Side-chain substitutions in a nanobody against a Percidae SSC5D-like protein

The target was a soluble scavenger receptor cysteine-rich domain-containing protein, SSC5D-like, from the perch family, Percidae; the sequence used may represent a single domain. The binding site combined an exposed aromatic loop with neighboring strands bearing both acidic and basic side chains. The binder was a nanobody of 120 residues, numbered here sequentially along the chain rather than by an antibody convention. All structures and changes in binding below were predicted, not measured.

Target sequence: MLHLDMDHLLLLLLLLWSSGLQAEGELNSTESVRLVGGASRCAGTLEVKHEGEWRPVDGFYSGWTLKTAAAACRELDCGSAVSVEREKSSDRSVWGISSGCVESGSALRECAESDSSSSFLHLTCSGKPNKDMNE

Starting nanobody: DVQLVESGGGLVQPGGSLRLSCAASGDISGINAMGWYRQAPGKQRELVATITSGGSINYADSVKGRFTISRDNAKNTVYLQMNSLRPEDTAVYYCNARRYRARGQATKYWGQGTLVTVSS

A model of the two together, with the target as the first chain:
């Protein structure tokens, strides 16, 4: 019977406790989803961080509607969707994010697929924070 | 699986017009977008036009104002109306379709191509 089991158990409890505190303490929606280049933080080019990399979301092939955009506006804490439009840009790496995956309730980063495109989604949200985070 | 069949290519004089068709068949539900690419001999395949399931349209700058993409959803067919054709429009034109899944790489489908030759 070794005292190492006690120390190992304490380390595991501390790691679990630490993970639980981080999961409870903050919702970090801006760390994985953001709108850039718009008039406010709730309008702009949609970008998603996945696998350590920020990329715009493809506008050529994604098939997004206002229903899809509404889910994204909620994830951003930016209220309801006003519009989803396409921007032309130079060809570069993007995340492809299907409307079906987002509308099933998955977070945007969980729907991301590697692709390339020269068209990005531009999202405009109402800007009135959703209170669902308090529930 | 998805099958794409192009038609409407041919020989035309400069300034002429052609209309390309791409009929989609098979498991076509969930296609996010369709479009046209072209490849001239010795060149890379380049985007010509796309139309999304939501109706958004994009064109390459070299064809804007001369080409028009449209879709007939009842026939699962995408058209490319090409007007004011120039010798530099000579290429094999490929229909393309794209489907995103929940993860991984996007699924891409290609037709076999239809040749457009613009020559005086």
């Amino acid at each position: 019977m070794l005292h190492l089991d006690m120390d190992h158990l304490l380390l595991l409890l501390l790691l679990l406790w630490s993970s639980g505190l981080q999961a409870e303490g903050e919702l970090n929606s801006t760390e994985s989803v953001r709108l850039v280049g718009g008039a406010s933080r709730c309008a702009g080019t949609l970008e998603v961080k996945h696998e350590g990399e920020w990329r715009p979301v493809d506008g050529f092939y994604s098939g997004w509607t206002l229903k899809t955009a509404a889910a994204a506006c909620r994830e951003l804490d930016c209220g309801s969707a006003v519009s989803v439009e396409r921007e032309k840009s130079s060809d570069r790496s993007v995340w492809g994010i299907s409307s079906g995956c987002v509308e099933s309730g998955s977070a945007l980063r969980e729907c991301a697929e590697s692709d390339s495109s020269s068209s990005f989604l531009h999202l405009t949200c109402s800007g009135k924070p959703n209170k669902d985070m308090n529930e | 699986d998805v099958q794409l069949v192009e038609s409407g290519g041919g020989l035309v004089q400069p300034g002429g017009s052609l209309r390309l068709s791409c009929a989609a068949s098979g498991d076509i539900s969930g296609i996010n977008a369709m479009g046209w690419y072209r490849q001239a001999p010795g060149k890379q395949r380049e985007l010509v036009a796309t139309i999304t399931s939501g109706g958004s349209i994009n064109y390459a700058d070299s064809v804007k104002g001369r080409f028009t993409i449209s879709r007939d959803n009842a026939k699962n067919t995408v058209y490319l109306q090409m007007n004011s054709l120039r010798p530099e429009d000579t290429a094999v034109y490929y229909c393309n379709a794209r489907r995103y899944r929940a993860r991984g790489q996007a699924t891409k489908y290609w037709g076999q191509g239809t040749l457009v030759t613009v020559s005086s």

In the starting model, the target's loop residue Tyr61 met the binder's Asn32, Ala33, Tyr37, Arg98 and Tyr100, while its neighbor Phe60 met the binder's Leu47 and Asn58. The binder's third complementarity-determining region (CDR3) lay along the target strand from Glu113 to Asp115, and framework Asp61 paired with target Lys88. Each variant was made from, and compared with, the best design so far, called the incumbent.

Variant 1. Tyr100Phe and Arg103Gly were introduced together in CDR3. Tyr100 had rested against target Tyr61, Gly96, Ser98, Glu113 and Asp115, also hydrogen-bonding to Asp115, and the backbone of Arg103 had bonded to Glu113. Against the incumbent, the pair likely lost on binding. No reliable bound arrangement emerged. Removing a hydroxyl or making the loop more flexible could have been responsible, but the two effects could not be separated.

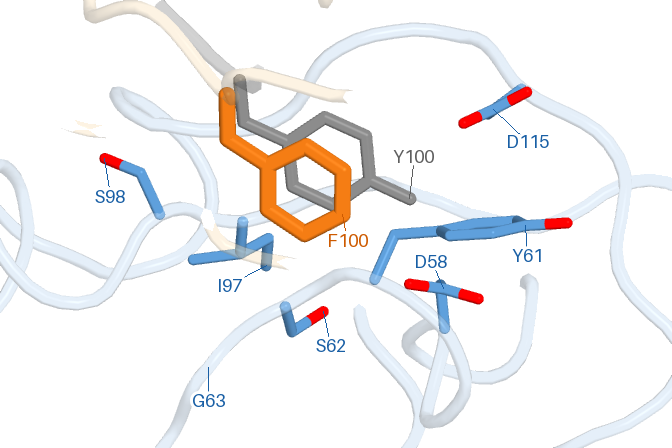
Tyr100Phe overlaid on the earlier pose, with the old side chain in gray, the new one in orange and target residues, including Tyr61, Ser98 and Asp115, in blue. The close-ups each come from a single predicted structure, whose polar contacts are dashed; the discussion ignores those that don't recur across predictions.

Variant 2. Asn32Tyr in CDR1 was combined with Ala102Gly in CDR3. Asn32 had hydrogen-bonded to the backbone of target Tyr61, and the backbone of Ala102 to target Glu113. In the model, these substitutions rendered the binder less sticky toward the target, and its placement became uncertain. A bulky ring may have fitted poorly where a small amide had been, or glycine may have loosened CDR3.

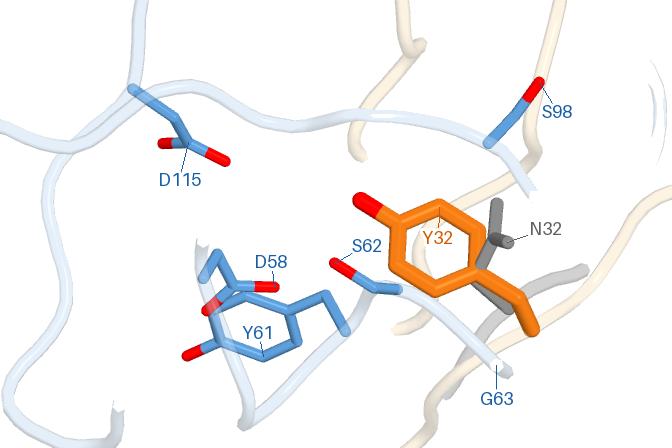
Asn32Tyr overlaid on the earlier pose, near target Tyr61, Ser62 and Gly63.

Variant 3. Ser56Leu enlarged a CDR2 residue that had made no consistent contact with the target. As a result, predicted affinity was lost. The variant could not be positioned with confidence, and since the serine had no steady interaction to forfeit, the contacts offered no explanation.

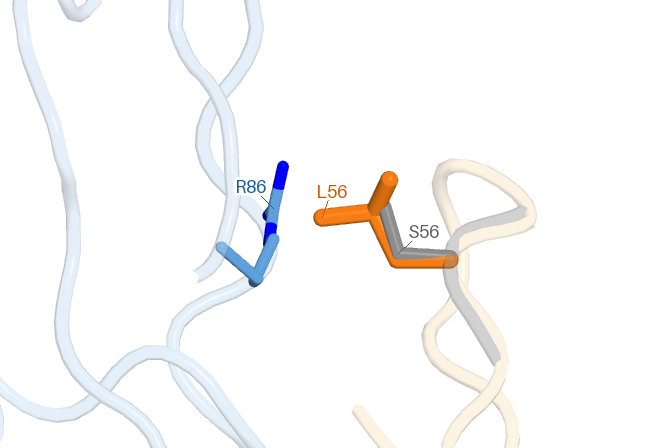
Ser56Leu overlaid on the earlier pose, with target Arg86.

Variant 4. Thr52Leu altered a CDR2 residue that had only grazed target Phe60. The computed binding outcome, with the incumbent as the point of comparison, was a loss. No dependable pose was found. Leucine might seem a natural partner for an aromatic ring, but this position may have needed a smaller or more polar side chain.

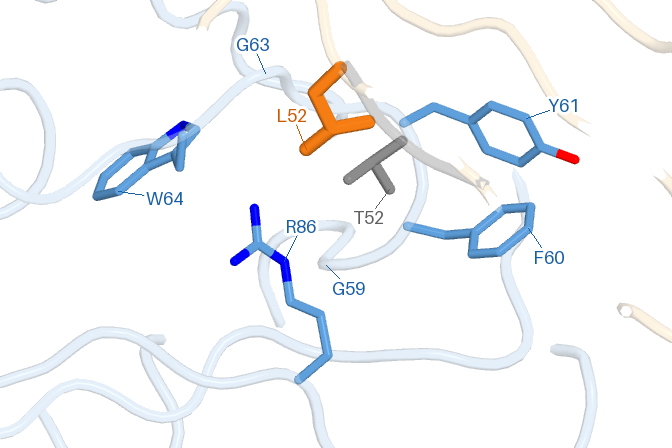
Thr52Leu, with target Gly59, Phe60, Tyr61 and Trp64.

Variant 5. Thr52Asn in CDR2 was paired with Ala106Leu in CDR3. Thr52 had lain at the edge of target Phe60, and Ala106 had bonded through its backbone to target Glu113. Against the incumbent, the pair likely won on binding, and it became the new incumbent. The binder shifted on the target: Asn52 packed against Phe60 and hydrogen-bonded to its backbone, binder Thr50 also reached Phe60, and Leu106 lay against Glu113 and Asp115. An amide can bond to an exposed main chain as leucine cannot, while leucine covers more of a strand than alanine does. Either substitution, or both, could have supplied the gain.

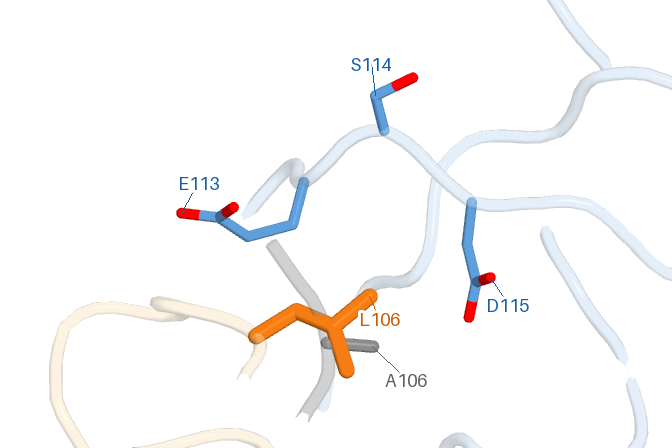
Ala106Leu, with target Glu113, Ser114 and Asp115.

Variant 6. Arg98Tyr and Gly104Ala both changed CDR3. Arg98 had packed against target Tyr61 and formed a salt bridge with Asp115, whereas Gly104 had only brushed target Cys101, Cys111 and Glu113. The substitutions were predicted to leave the binder much less sticky, with no well-defined placement. Tyrosine could not supply the positive charge facing Asp115, a plausible cause, although alanine might also have disfavored a backbone turn that glycine allowed.

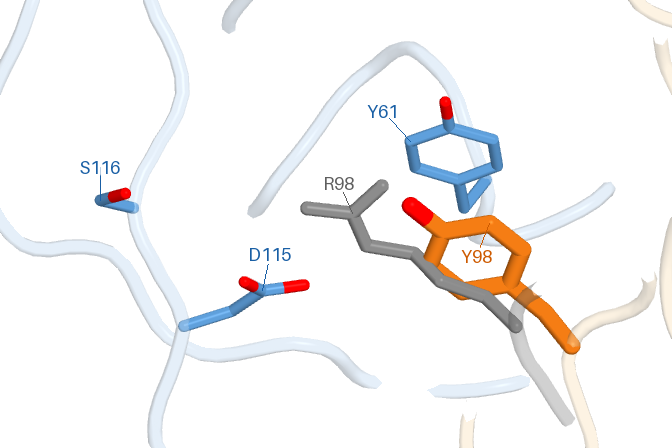
Arg98Tyr, with target Tyr61, Asp115 and Ser116.

Variant 7. Tyr100Phe was now made alone. In the incumbent, this CDR3 tyrosine touched target Tyr61, Gly96 and Ser98 and hydrogen-bonded to Asp115. As a result of the substitution, a great deal of predicted affinity was gained, and the variant became the incumbent. Phe100 remained on Gly96 and Ser98 but gave up Tyr61 and the hydrogen bond. The contacts alone did not explain the gain; perhaps the ring settled better over these small residues without a hydroxyl to accommodate. Variant 1 had included the same substitution, but with Arg103Gly and in a different background, so its result had been a poor guide to this one.

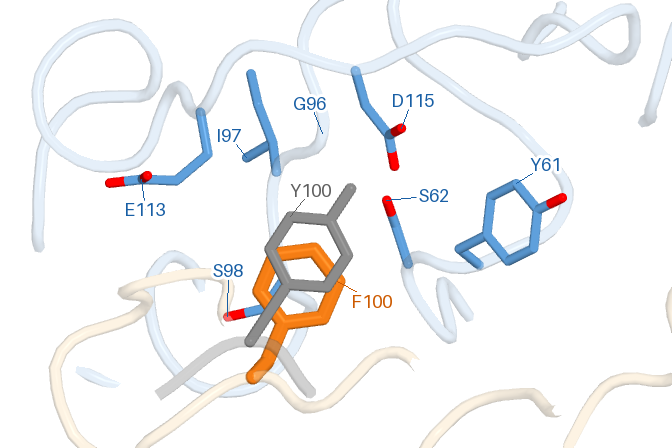
Tyr100Phe, with target Tyr61, Gly96, Ser98 and Asp115.

Variant 8. Asn58Ser in CDR2 was combined with Gln105Pro in CDR3. Asn58 had packed against target Phe60 and hydrogen-bonded to Ser118, and Gln105 had lightly touched target Glu113. Relative to the incumbent, the predicted binding outcome was a large loss. Ser58 kept Phe60 but not the bond to Ser118, and Pro105 packed against Glu113. The pose shifted, so that binder Asn32 bonded to the Tyr61 backbone, Phe100 exchanged Gly96 for Ser62, and Leu106 left Glu113. Serine may have been too short, or proline may have bent CDR3 away from its earlier seat.

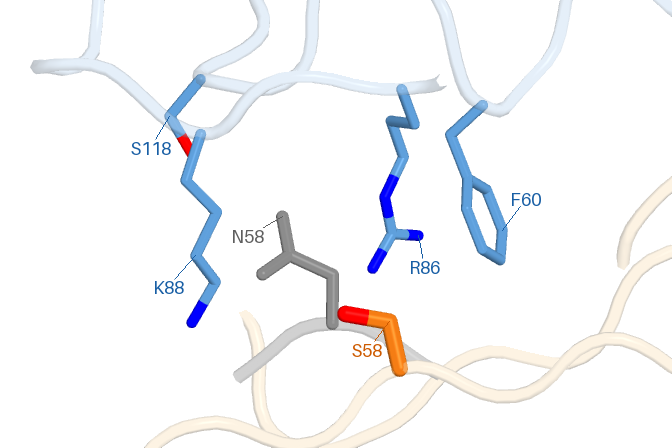
Asn58Ser, with target Phe60, Arg86, Lys88 and Ser118.

Variant 9. Leu106Val shortened the CDR3 side chain that lay against target Glu113 and Asp115. Against the incumbent, it likely lost on binding by a wide margin, and no trustworthy complex was obtained. Valine is also hydrophobic, but it branches nearer the backbone and reaches less far, which suggested that the shape and length of leucine mattered.

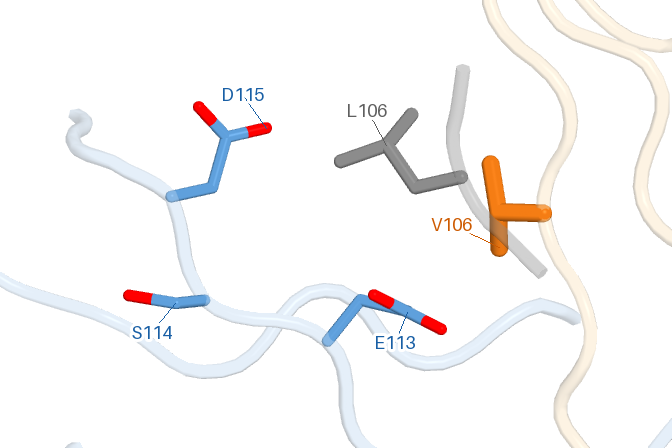
Leu106Val, with target Glu113, Ser114 and Asp115.

Variant 10. Lys108Tyr replaced a CDR3 lysine that formed a salt bridge with target Asp115 in the incumbent. In the model, it rendered the binder far less sticky toward the target. The pose was no longer well determined. Because this substitution was made alone, it gave more direct support than variant 6 to the inference that Asp115 favored positively charged partners.

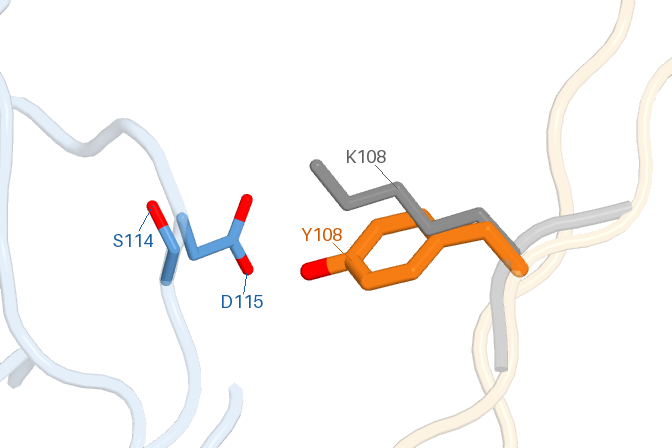
Lys108Tyr overlaid on the earlier pose, with target Ser114 and Asp115.

Variant 11. Phe100His changed the CDR3 ring resting on target Gly96 and Ser98. As a result, much predicted affinity was lost. His100 retained only Ser98, while binder Leu106 gained a backbone hydrogen bond to Glu113 but ceased to pack against Asp115. The smaller, more polar ring probably covered this patch less well, in keeping with the earlier preference for phenylalanine over tyrosine.

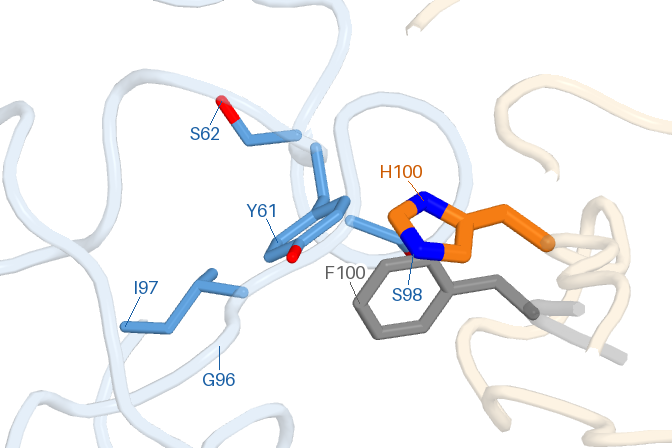
Phe100His, with target Tyr61, Gly96 and Ser98.

Variant 12. Ile57Thr altered a CDR2 residue in only marginal contact with target Phe60. The expected binding outcome, compared with the incumbent, was a loss. Thr57 was equally peripheral, and binder Asn32 even gained a hydrogen bond to the backbone of target Tyr61. The contacts therefore did not account for the result; isoleucine may have helped support CDR2 itself.

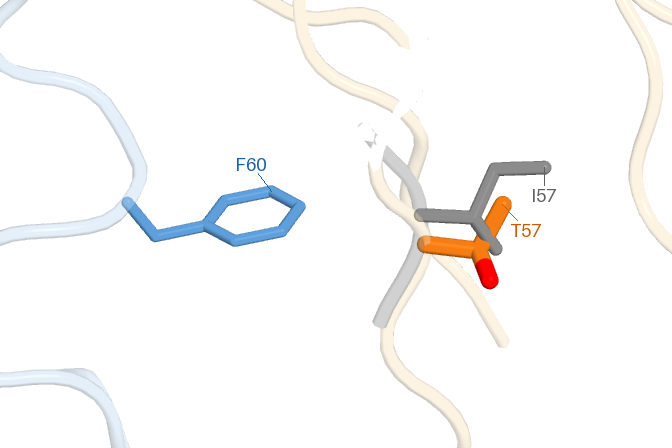
Ile57Thr, with target Phe60.

Variant 13. Asn58Asp introduced a negative charge at the CDR2 position that packed against target Phe60 and hydrogen-bonded to Ser118. Against the incumbent, it likely won on binding, and it was carried forward. Asp58 preserved the Phe60 contact and traded the Ser118 bond for salt bridges with target Arg86 and Lys88. Binder Leu106 also gained a backbone bond to Glu113. Since aspartate and asparagine are nearly the same size, charge complementarity was the likely reason.

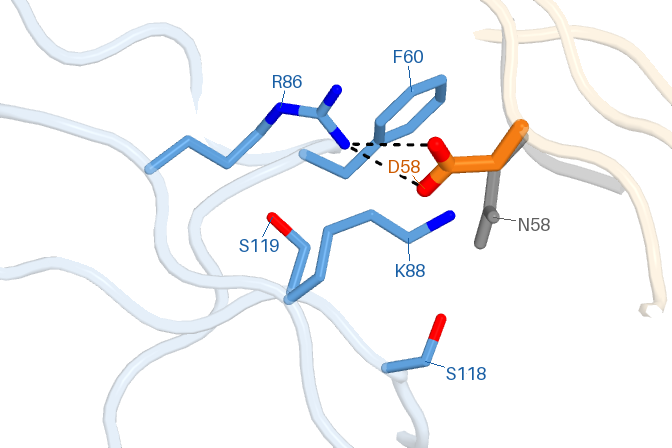
Asn58Asp, with target Phe60, Arg86, Lys88 and Ser118.

Variant 14. Arg98Lys and Arg103Gly were made together in CDR3. Arg98 had contacted target Tyr61 and paired with Asp115, while Arg103 by now only skimmed target Cys101. The substitutions left the modelled binder about as sticky as before, and the incumbent was retained. Lys98 kept Tyr61 and the salt bridge, packed against Asp115 and bonded to the backbone of Ser116; Gly103 remained peripheral. Binder Phe100 gained contact with Tyr61 and Ser62, and Asn32 bonded to the Tyr61 backbone, but Ala33 and Thr50 lost their packing on Tyr61. Conserving the charge at position 98 probably preserved its role, though opposing effects of the two substitutions could not be excluded.

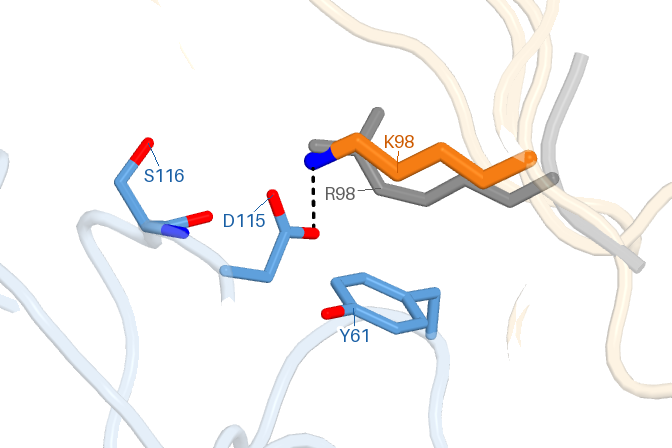
Arg98Lys, with target Tyr61, Asp115 and Ser116.

Variant 15. Phe100Ile placed a branched aliphatic side chain where the CDR3 ring had covered target Gly96 and Ser98. In consequence, predicted affinity fell sharply. Ile100 left that patch and made only glancing contact with target Tyr61, Ser62 and Gly63. Binder Leu106 lost its hold on Glu113. Hydrogen bonds from binder Asn32 and Thr50 to Tyr61, and relief of a like-charge approach between binder Lys64 and target Lys88, did not compensate. Hydrophobicity alone seemed insufficient, and a flat ring was probably needed.

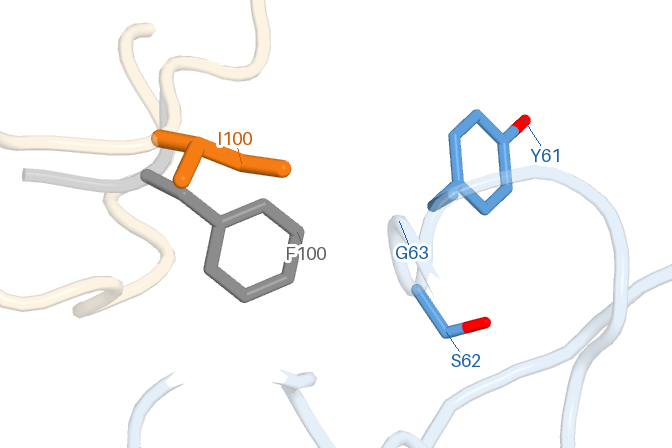
Phe100Ile, with the old binder overlaid on the new pose, beside target Tyr61, Ser62 and Gly63.

The best design overall was variant 13, carrying Thr52Asn, Asn58Asp, Tyr100Phe and Ala106Leu. It was predicted to bind far better than the starting nanobody, and its interface was modelled with confidence.

Final nanobody: DVQLVESGGGLVQPGGSLRLSCAASGDISGINAMGWYRQAPGKQRELVATINSGGSIDYADSVKGRFTISRDNAKNTVYLQMNSLRPEDTAVYYCNARRFRARGQLTKYWGQGTLVTVSS

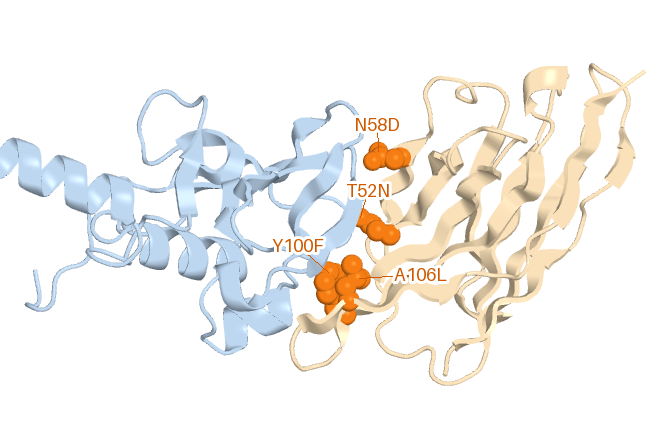
The whole final complex, with the target in pale blue, the binder in pale orange and the side chains that differ from the start as orange spheres.

For this target, the predictions favored a CDR2 that gathered Thr50, Asn52, Ser56 and Asp58 around target Phe60, with Ala33, Thr50 and Arg98 against target Tyr61. Binder position 58 was best served by an acid facing target Arg86 and Lys88. Position 52 appeared to suit a small amide able to bond to the Phe60 backbone, although that substitution was never isolated. In CDR3, the predictions favored a flat, nonpolar ring at position 100 over target Gly96 and Ser98, leucine at 106 along Glu113 and Asp115, and positive charges at 98 and 108 facing Asp115.

They disfavored polar rings or isoleucine at binder position 100, valine at 106, leucine at 52 or 56, threonine at 57, and tyrosine in place of the basic residue at 108 and probably at 98. Added hydrogen bonds were no guarantee of better predicted binding; matching shape and charge to each patch of the target was the more useful guide.